# Editing a minibinder against an acylphosphatase

The target is acylphosphatase from Pygmaiobacter massiliensis.

Target sequence: MRKIERRELILEGSVQGVGLRWFAKTTAERIGLTGWVENQENGTVTIEVQGPCGQIDLFCEILQAGRAFISVEQMQQRKLPLEKETQFIIR

Starting binder sequence: MVILFKKIEFKNGDFLAVVLMEEEDGMLLFIRAKADGKTVKFKKKINTKDVEEGFKVAEKKLKEKPFKKMLKKLEKLRKKGELKSEVVLTVNN

Co-folded model of the target and the binder:
């Protein structure tokens, strides 16, 4: 549970123009994760997120639960090397 | 605020995830599961902050289709030693 990981998340669905980047940032901040979230030109959202692996799992489930107009239909994950980082930002 | 998060994950990629979290005027229950190549989600707003009611709603839903059948299949994987990971987080963890 306390193992620190970094993961790339690629989100598909109703994920752009619906407040997802702000939702991801506030969620990550509340549960103690760092990283970034970015809209892609192909309509997907990419997130890199780092912290305890249980907290990353929780982060992923909160995004999957969505809200209002946010609907994550697909989420792909892969592990990344750790980075030195203190914030979660919107890019 | 998260009241309860539980996720059990198996080596073949099957899983059960349960999130119970605080909302402005109640709670949100979210259940997501995968078994037999199917992924199912359930989301419900609970119009109380009584945590025990949230747990009861979750338990009842897990005893209903399609989750009841999916959980039976996941339990078989557990008995065969196929568990990959199990995470439990609470509000005071």
């Amino acid at each position: 549970m306390r193992k620190i990981e970094r993961r790339e998340l690629i989100l598909e669905g109703s994920v752009q123009g619906v407040g997802l980047r702000w939702f991801a940032k506030t969620t990550a901040e509340r549960i103690g994760l760092t990283g970034w979230v970015e809209n892609q030109e192909n309509g997907t959202v990419t997130i890199e997120v780092q912290g305890p692996c249980g907290q990353i799992d929780l982060f992923c489930e909160i995004l999957q639960a969505g809200r209002a107009f946010i609907s994550v239909e697909q989420m792909q994950q892969r592990k990344l090397p750790l980075e030195k980082e203190t914030q979660f930002i919107i890019r | 605020m998260v009241i309860l998060f539980k996720k059990i994950e198996f080596k073949n990629g099957d899983f059960l995830a349960v999130v119970l979290m605080e909302e402005e005027d109640g709670m949100l229950l979210f259940i997501r599961a995968k078994a037999d190549g199917k992924t199912v989600k359930f989301k419900k707003k609970i119009n109380t902050k009584d945590v025990e009611e949230g747990f009861k709603v979750a338990e009842k839903k897990l005893k209903e289709k399609p989750f009841k059948k999916m959980l039976k299949k996941l339990e078989k994987l557990r008995k065969k030693g196929e568990l990959k990971s199990e995470v439990v987080l609470t509000v005071n963890n």

All structures and effects on binding described here are computed estimates, and none has been tested by experiment.

## Strands 3, 4 and 5 of the binder

The binder's Phe30 rests against target Gln64 and Ala65, and its Lys43 hydrogen-bonds to the backbone of that alanine. How does predicted affinity change with F30Y/K43T?

Predicted affinity falls, so the starting design remains the running best. Tyr30 keeps target Ala65 but loses Gln64, and Thr43 makes no lasting contact. Elsewhere, binder Met21 meets target Ile62, and binder Arg32 trades packing against Gln64 for a hydrogen bond to it. Threonine is probably too short to reach the target backbone, though the tyrosine hydroxyl may share the blame.

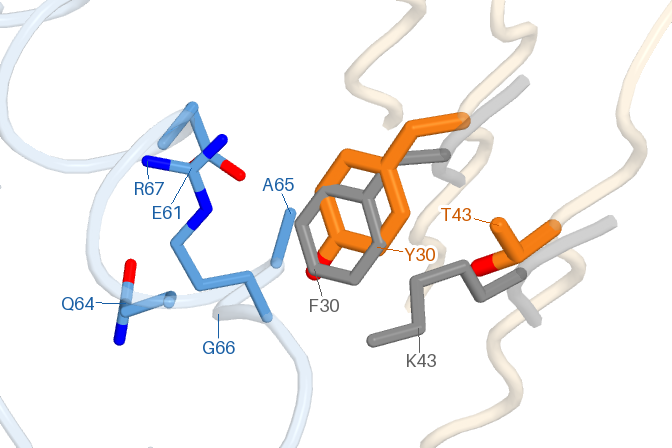
F30Y/K43T beside target Gln64, Ala65 and Gly66, with old side chains gray, new ones orange and target residues blue. In every panel, a dashed line is a polar contact in that particular model; the text follows the consensus of the predictions, so the two can differ.

Binder Arg32 forms a salt bridge with target Glu61 and lies against Gln64, while binder Lys43 bonds to the target backbone at Ala65. In which direction does R32Q/K43Y push binding?

Steeply downward, by prediction, and the variant cannot be placed reliably on the target. Glutamine lacks the charge for a salt bridge, and tyrosine is a poor mimic of lysine's flexible amine, so either edit could be responsible.

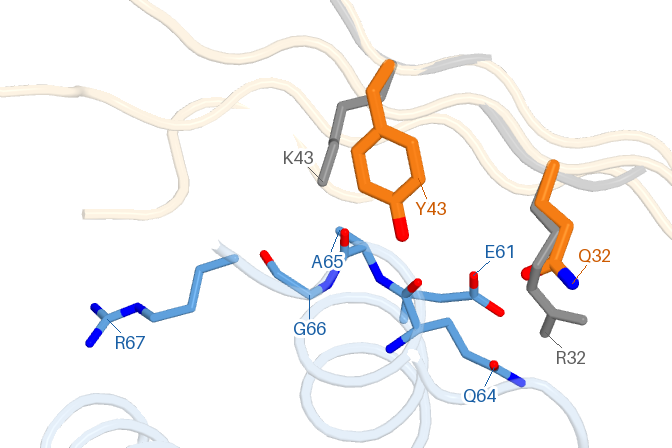
R32Q/K43Y laid onto the earlier design's pose, near target Glu61, Gln64 and Ala65.

Binder Lys41 hydrogen-bonds to the backbone of target Val72, and binder Leu89 sits against target Gly54. Does the K41S/L89K variant retain less affinity than the running best?

Yes, it is predicted to retain far less, with no dependable bound arrangement. Serine probably cannot span the distance to Val72, and Lys89 brings a charge to what was a nonpolar contact.

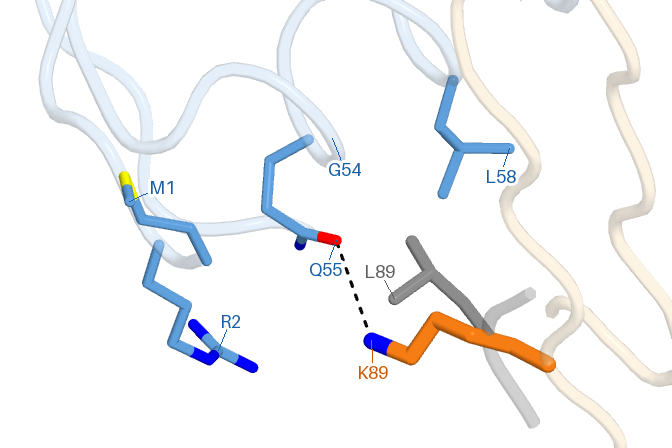
L89K with target Gly54, Gln55 and Leu58.

Binder Leu4, on strand 1, has no stable contact with the target, whereas binder Leu89 touches target Gly54. Does the L4F/L89I variant bind more tightly than the running best?

Yes, it is predicted to bind more tightly, and both edits are carried forward. Phe4 still makes no stable contact, Ile89 grazes target Gly54, Gln55 and Leu58, and binder Met21 now meets target Ile62. The sheet may settle differently against the target helix, but these light contacts do not clearly explain the gain or show which edit supplies it.

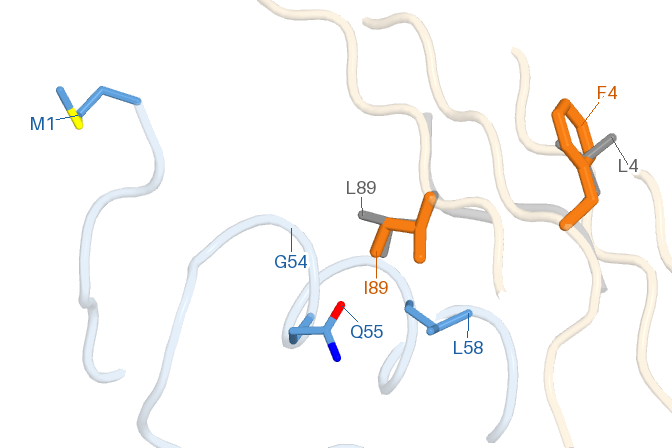
L4F/L89I with target Gly54, Gln55 and Leu58.

## Binder strand 1 and the target helix

Binder Phe5 lies across target Asp57, Leu58 and Glu61, and binder Val87, on strand 5, covers target Gly54. Does F5T/V87K hurt or help binding?

It hurts predicted binding badly, and no convincing complex emerges. Threonine cannot cover the stretch of helix that a phenyl ring does, and a long, charged lysine may fit poorly where the binder approaches glycine closely.

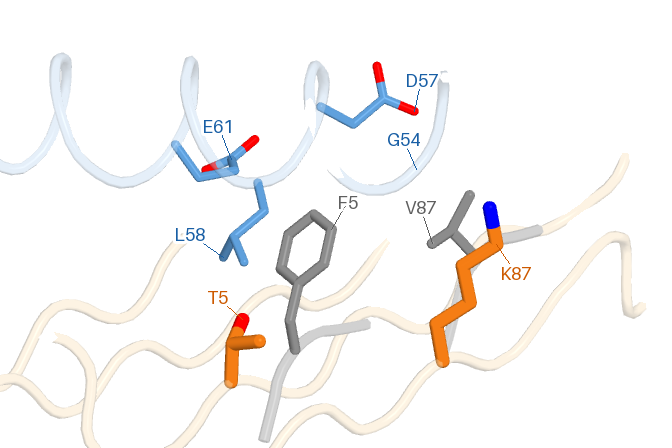
F5T/V87K with target Gly54, Asp57, Leu58 and Glu61.

Binder Lys7 and Arg32 each form a salt bridge with target Glu61, and Arg32 also leans on target Gln64. What happens to predicted affinity with K7R/R32Q?

It drops sharply, leaving the binder's placement uncertain. R32Q has now appeared in two heavy losses, which suggests that charge pairing with Glu61 matters. K7R preserves the charge but changes its shape and reach, and its own effect is unknown.

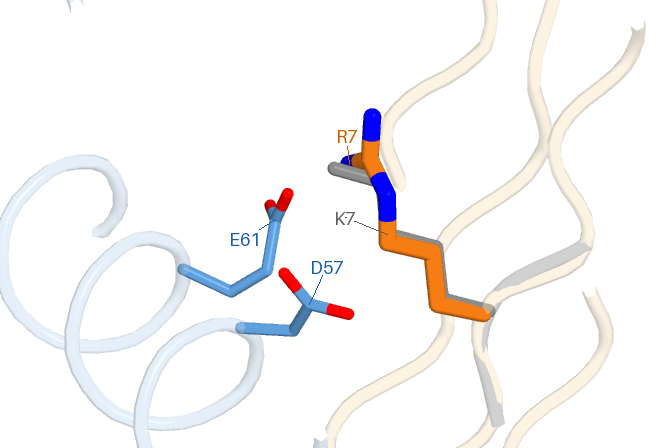
K7R laid onto the earlier design's pose, near target Asp57 and Glu61.

Binder Val2 contacts target Leu58, and binder Val19, on strand 2, brushes target Leu58 and Glu61. Which way does V2L/V19S move binding?

Far downward, in the model. Leu2 still meets target Leu58, but Ser19 holds no contact. Binder Lys7 shifts its salt bridge from target Glu61 to Asp57, binder Glu9 comes close to that same negative aspartate, and binder Arg32 stops packing against target Gln64. Losing nonpolar surface at position 19 may loosen the fit and disturb the charge pairing, although the larger Leu2 could also shift it.

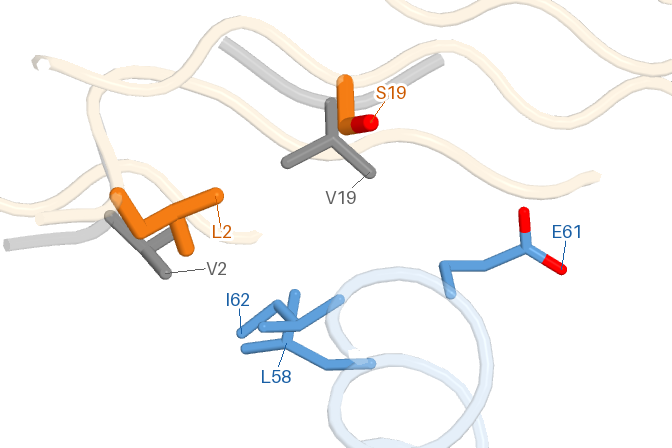
V2L/V19S with target Leu58, Glu61 and Ile62.

Binder Val2 and Phe5 both touch target Leu58, with the ring extending over Asp57 and Glu61. Does the V2I/F5W variant hold less affinity than the running best?

Yes, its computed affinity is much lower, and no trustworthy binding position is found. Both edits add bulk while staying hydrophobic, so shape probably matters here as well as greasiness. Tryptophan may be too large for the space that phenylalanine fills.

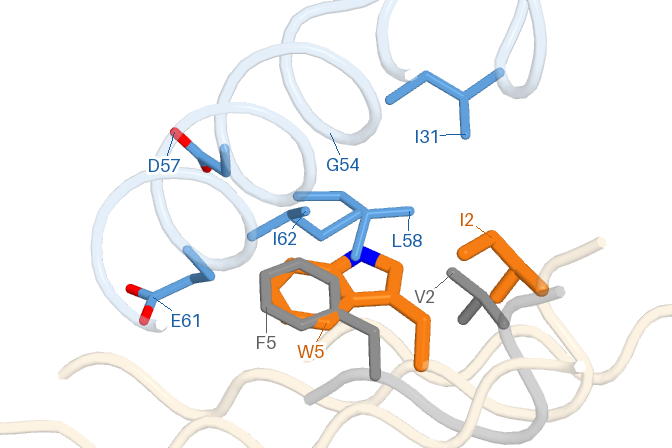
V2I/F5W with target Asp57, Leu58, Glu61 and Ile62.

## The ends and middle of the target helix

Binder Phe30 covers target Gln64 and Ala65 at one end of the helix, and binder Ile89 skims target Gly54, Gln55 and Leu58 at the other. Is F30A/I89S a help or a hindrance to binding?

It is predicted to be a large hindrance. Ala30 only just reaches target Ala65, and Ser89 has no persistent contact. Binder Val2 picks up target Ile62, evidently without making up the difference. The likely cause is the loss of nonpolar surface at one or both ends.

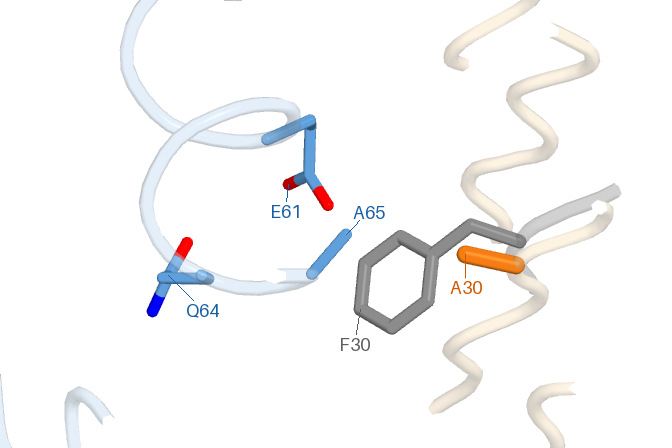
F30A with target Glu61, Gln64 and Ala65.

Neither Glu9, on binder strand 1, nor Ser85, on binder strand 5, is in steady contact with the target. What change in predicted affinity follows from E9K/S85R?

Predicted affinity rises, and this variant becomes the running best. Arg85 forms a salt bridge with target Asp57, although it also approaches the positive target Arg7. Lys9 has no lasting contact. Binder Lys41 regains its hydrogen bond to the backbone of target Val72, while binder Met21 leaves target Ile62. The new salt bridge is a plausible source of the gain, but removing a negative charge near an acidic helix may also help.

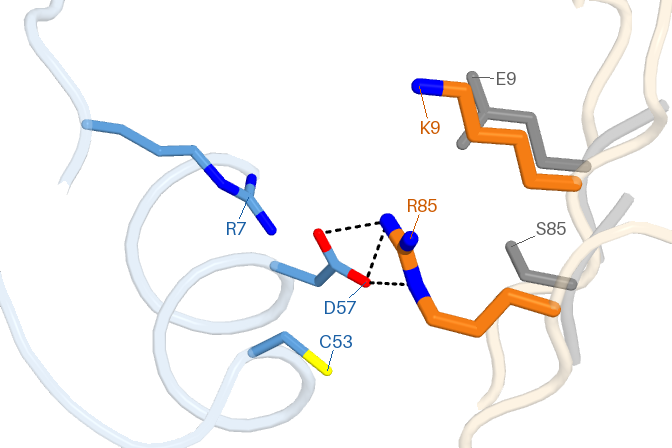
E9K/S85R with target Arg7, Cys53 and Asp57.

Binder Phe30 lies on target Gln64 and Ala65, next to binder Arg32, which touches Gln64 and pairs with target Glu61. In which direction does F30N/R32K send binding?

Predicted binding goes far downward, with no well-defined complex. Asparagine gives up the broad aromatic face. Lysine keeps the positive charge but lacks arginine's flat, hydrogen-bonding guanidinium group. Either difference could matter.

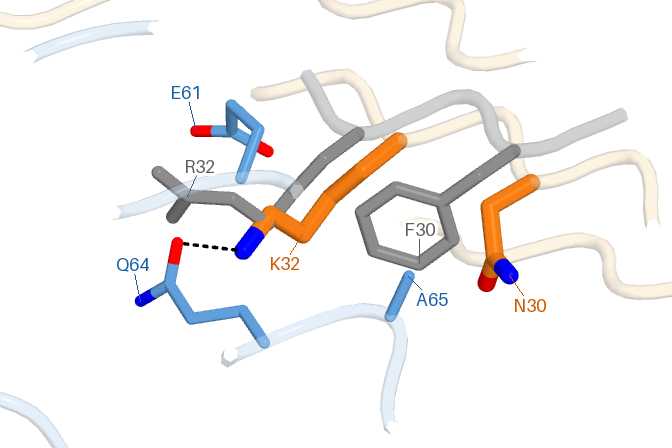
F30N/R32K with target Glu61, Gln64 and Ala65.

Binder Val19 makes only glancing contact with target Glu61, and binder Thr48 sits in a loop with no regular target partner. Does the V19L/T48S variant bind more tightly than the running best does?

Yes, modelled binding is tighter, and both edits are kept. Leu19 settles against target Glu61 and Ile62, while Ser48 remains unengaged. Binder Arg32 adds a hydrogen bond to target Gln64, and binder Lys9 moves near the like-charged target Arg7. Leucine probably fills space that valine leaves open. That would agree with the loss seen with serine here, though neither trial isolates position 19.

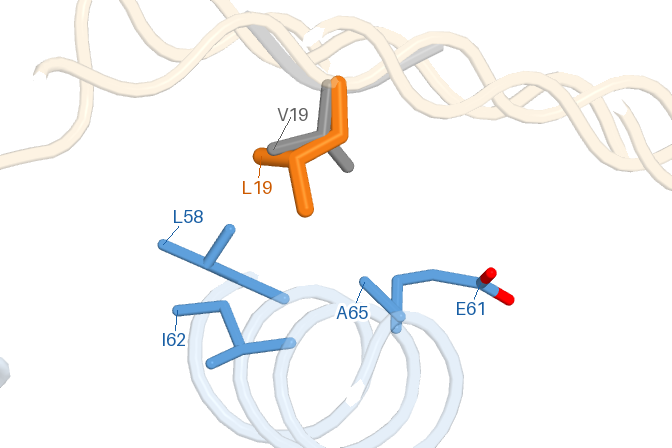
V19L with target Leu58, Glu61, Ile62 and Ala65.

Binder Arg85 pairs with target Asp57 while lying close to target Arg7, and binder Ile89 now rests on target Leu58. Does the R85M/I89L variant keep less affinity than the running best?

Yes, it is expected to keep less, so the edits are dropped. Met85 touches target Cys53, and Leu89 touches target Met1 and Leu58. The salt bridge seems to be worth more than this new packing and the relief from Arg7, although the return to leucine at position 89 may contribute.

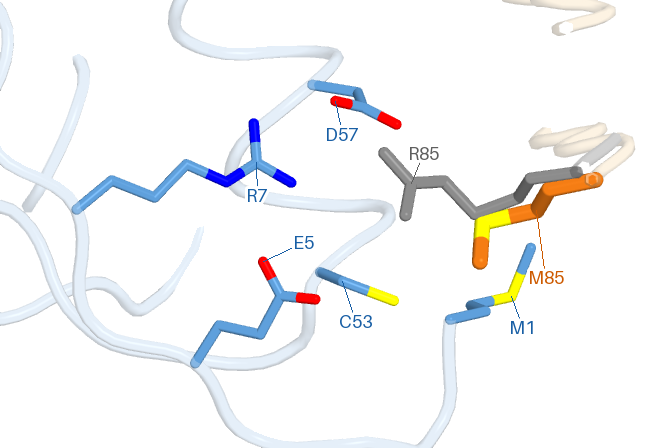
R85M with target Arg7, Cys53 and Asp57.

## Binder position 30 and the charged side chains

Binder Lys7 runs along target Asp57 and forms a salt bridge with Glu61, while binder Phe30 covers target Gln64 and Ala65. Does K7Y/F30M give tighter binding than the running best?

No, predicted binding is far weaker, and the model gives no reliable placement. Tyrosine cannot supply the charge that pairs with Glu61, and flexible methionine may be a poor substitute for a flat, rigid ring.

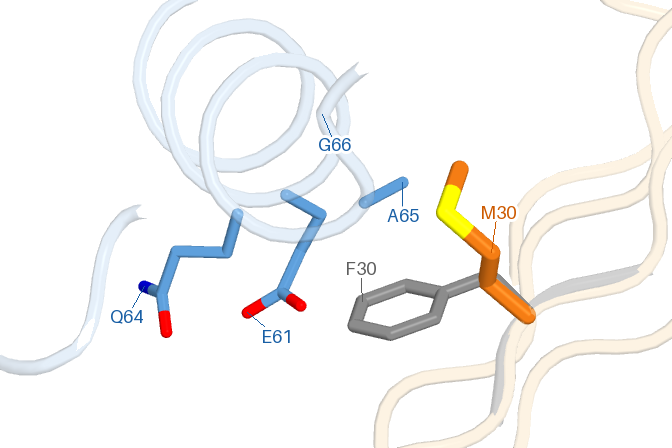
F30M laid onto the earlier design's pose, near target Glu61, Gln64 and Ala65.

Binder Phe30 contacts target Gln64 and Ala65, and binder Lys41 reaches the backbone of target Val72. Does F30L/K41Y help or hurt binding?

It hurts greatly, according to the prediction. Leu30 holds target Ala65 but not Gln64, and Tyr41 finds no stable partner. Binder Lys9 is no longer close to target Arg7, yet any relief is outweighed, probably by the reduced packing, the lost backbone hydrogen bond, or both.

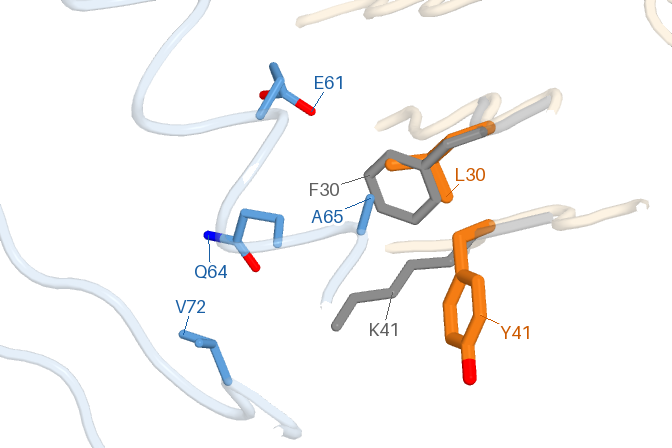
F30L/K41Y with target Gln64, Ala65 and Val72.

With binder Phe30 against target Gln64 and Ala65, and binder Arg85 bridging to target Asp57 beside target Arg7, how does predicted affinity respond to F30R/R85V?

It falls a long way, and the bound arrangement is left unresolved. Valine cannot form the salt bridge, and arginine puts a charge where a nonpolar ring lay, so both ends of the interface may suffer.

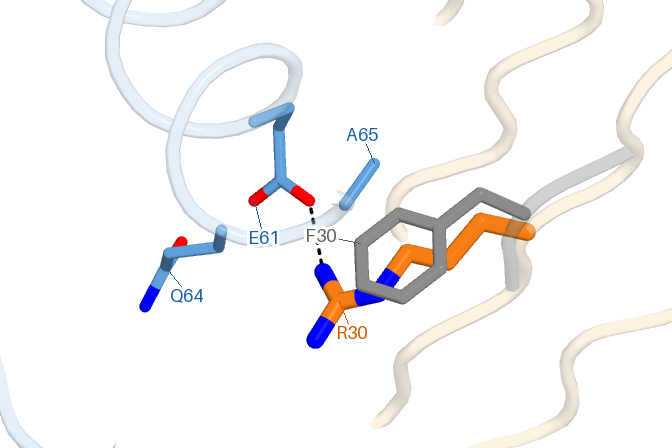
F30R with target Glu61, Gln64 and Ala65.

## The whole interface

The best design overall carries L4F/E9K/V19L/T48S/S85R/L89I. It is predicted to bind far better than the starting design, and its interface is modelled with confidence.

Final binder sequence: MVIFFKKIKFKNGDFLAVLLMEEEDGMLLFIRAKADGKTVKFKKKINSKDVEEGFKVAEKKLKEKPFKKMLKKLEKLRKKGELKREVVITVNN

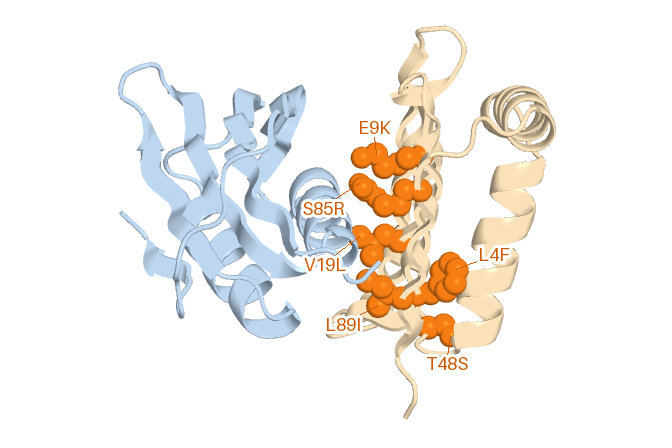
The final complex, with the target pale blue, the binder pale orange and side chains that differ from the start as orange spheres.

The predictions favor a binder sheet that lays well-fitted nonpolar side chains along the target helix. Binder Phe5 covers target Asp57, Leu58 and Glu61, and binder Phe30 covers Gln64 and Ala65. In the middle, binder Ala17, Leu19 and Met21 meet target Glu61 and Ile62, while binder Val2, Val87 and Ile89 cover the patch around target Gly54 and Leu58.

Around this packing, they favor long, positive side chains: binder Lys7 and Arg32 for target Glu61, binder Arg85 for target Asp57, and binder Lys41 and Lys43 for the target backbone at Val72 and Ala65, respectively. Some positive charge near target Arg7 appears tolerable.

Because the edits come in pairs, the preference at any one position is an inference. Taken together, the predictions argue against replacing Phe5 or Phe30, even with another aromatic residue, against serine at position 19 or 89, against lysine at 87 or 89, and against giving up the charges and reach that sustain the salt bridges and backbone hydrogen bonds.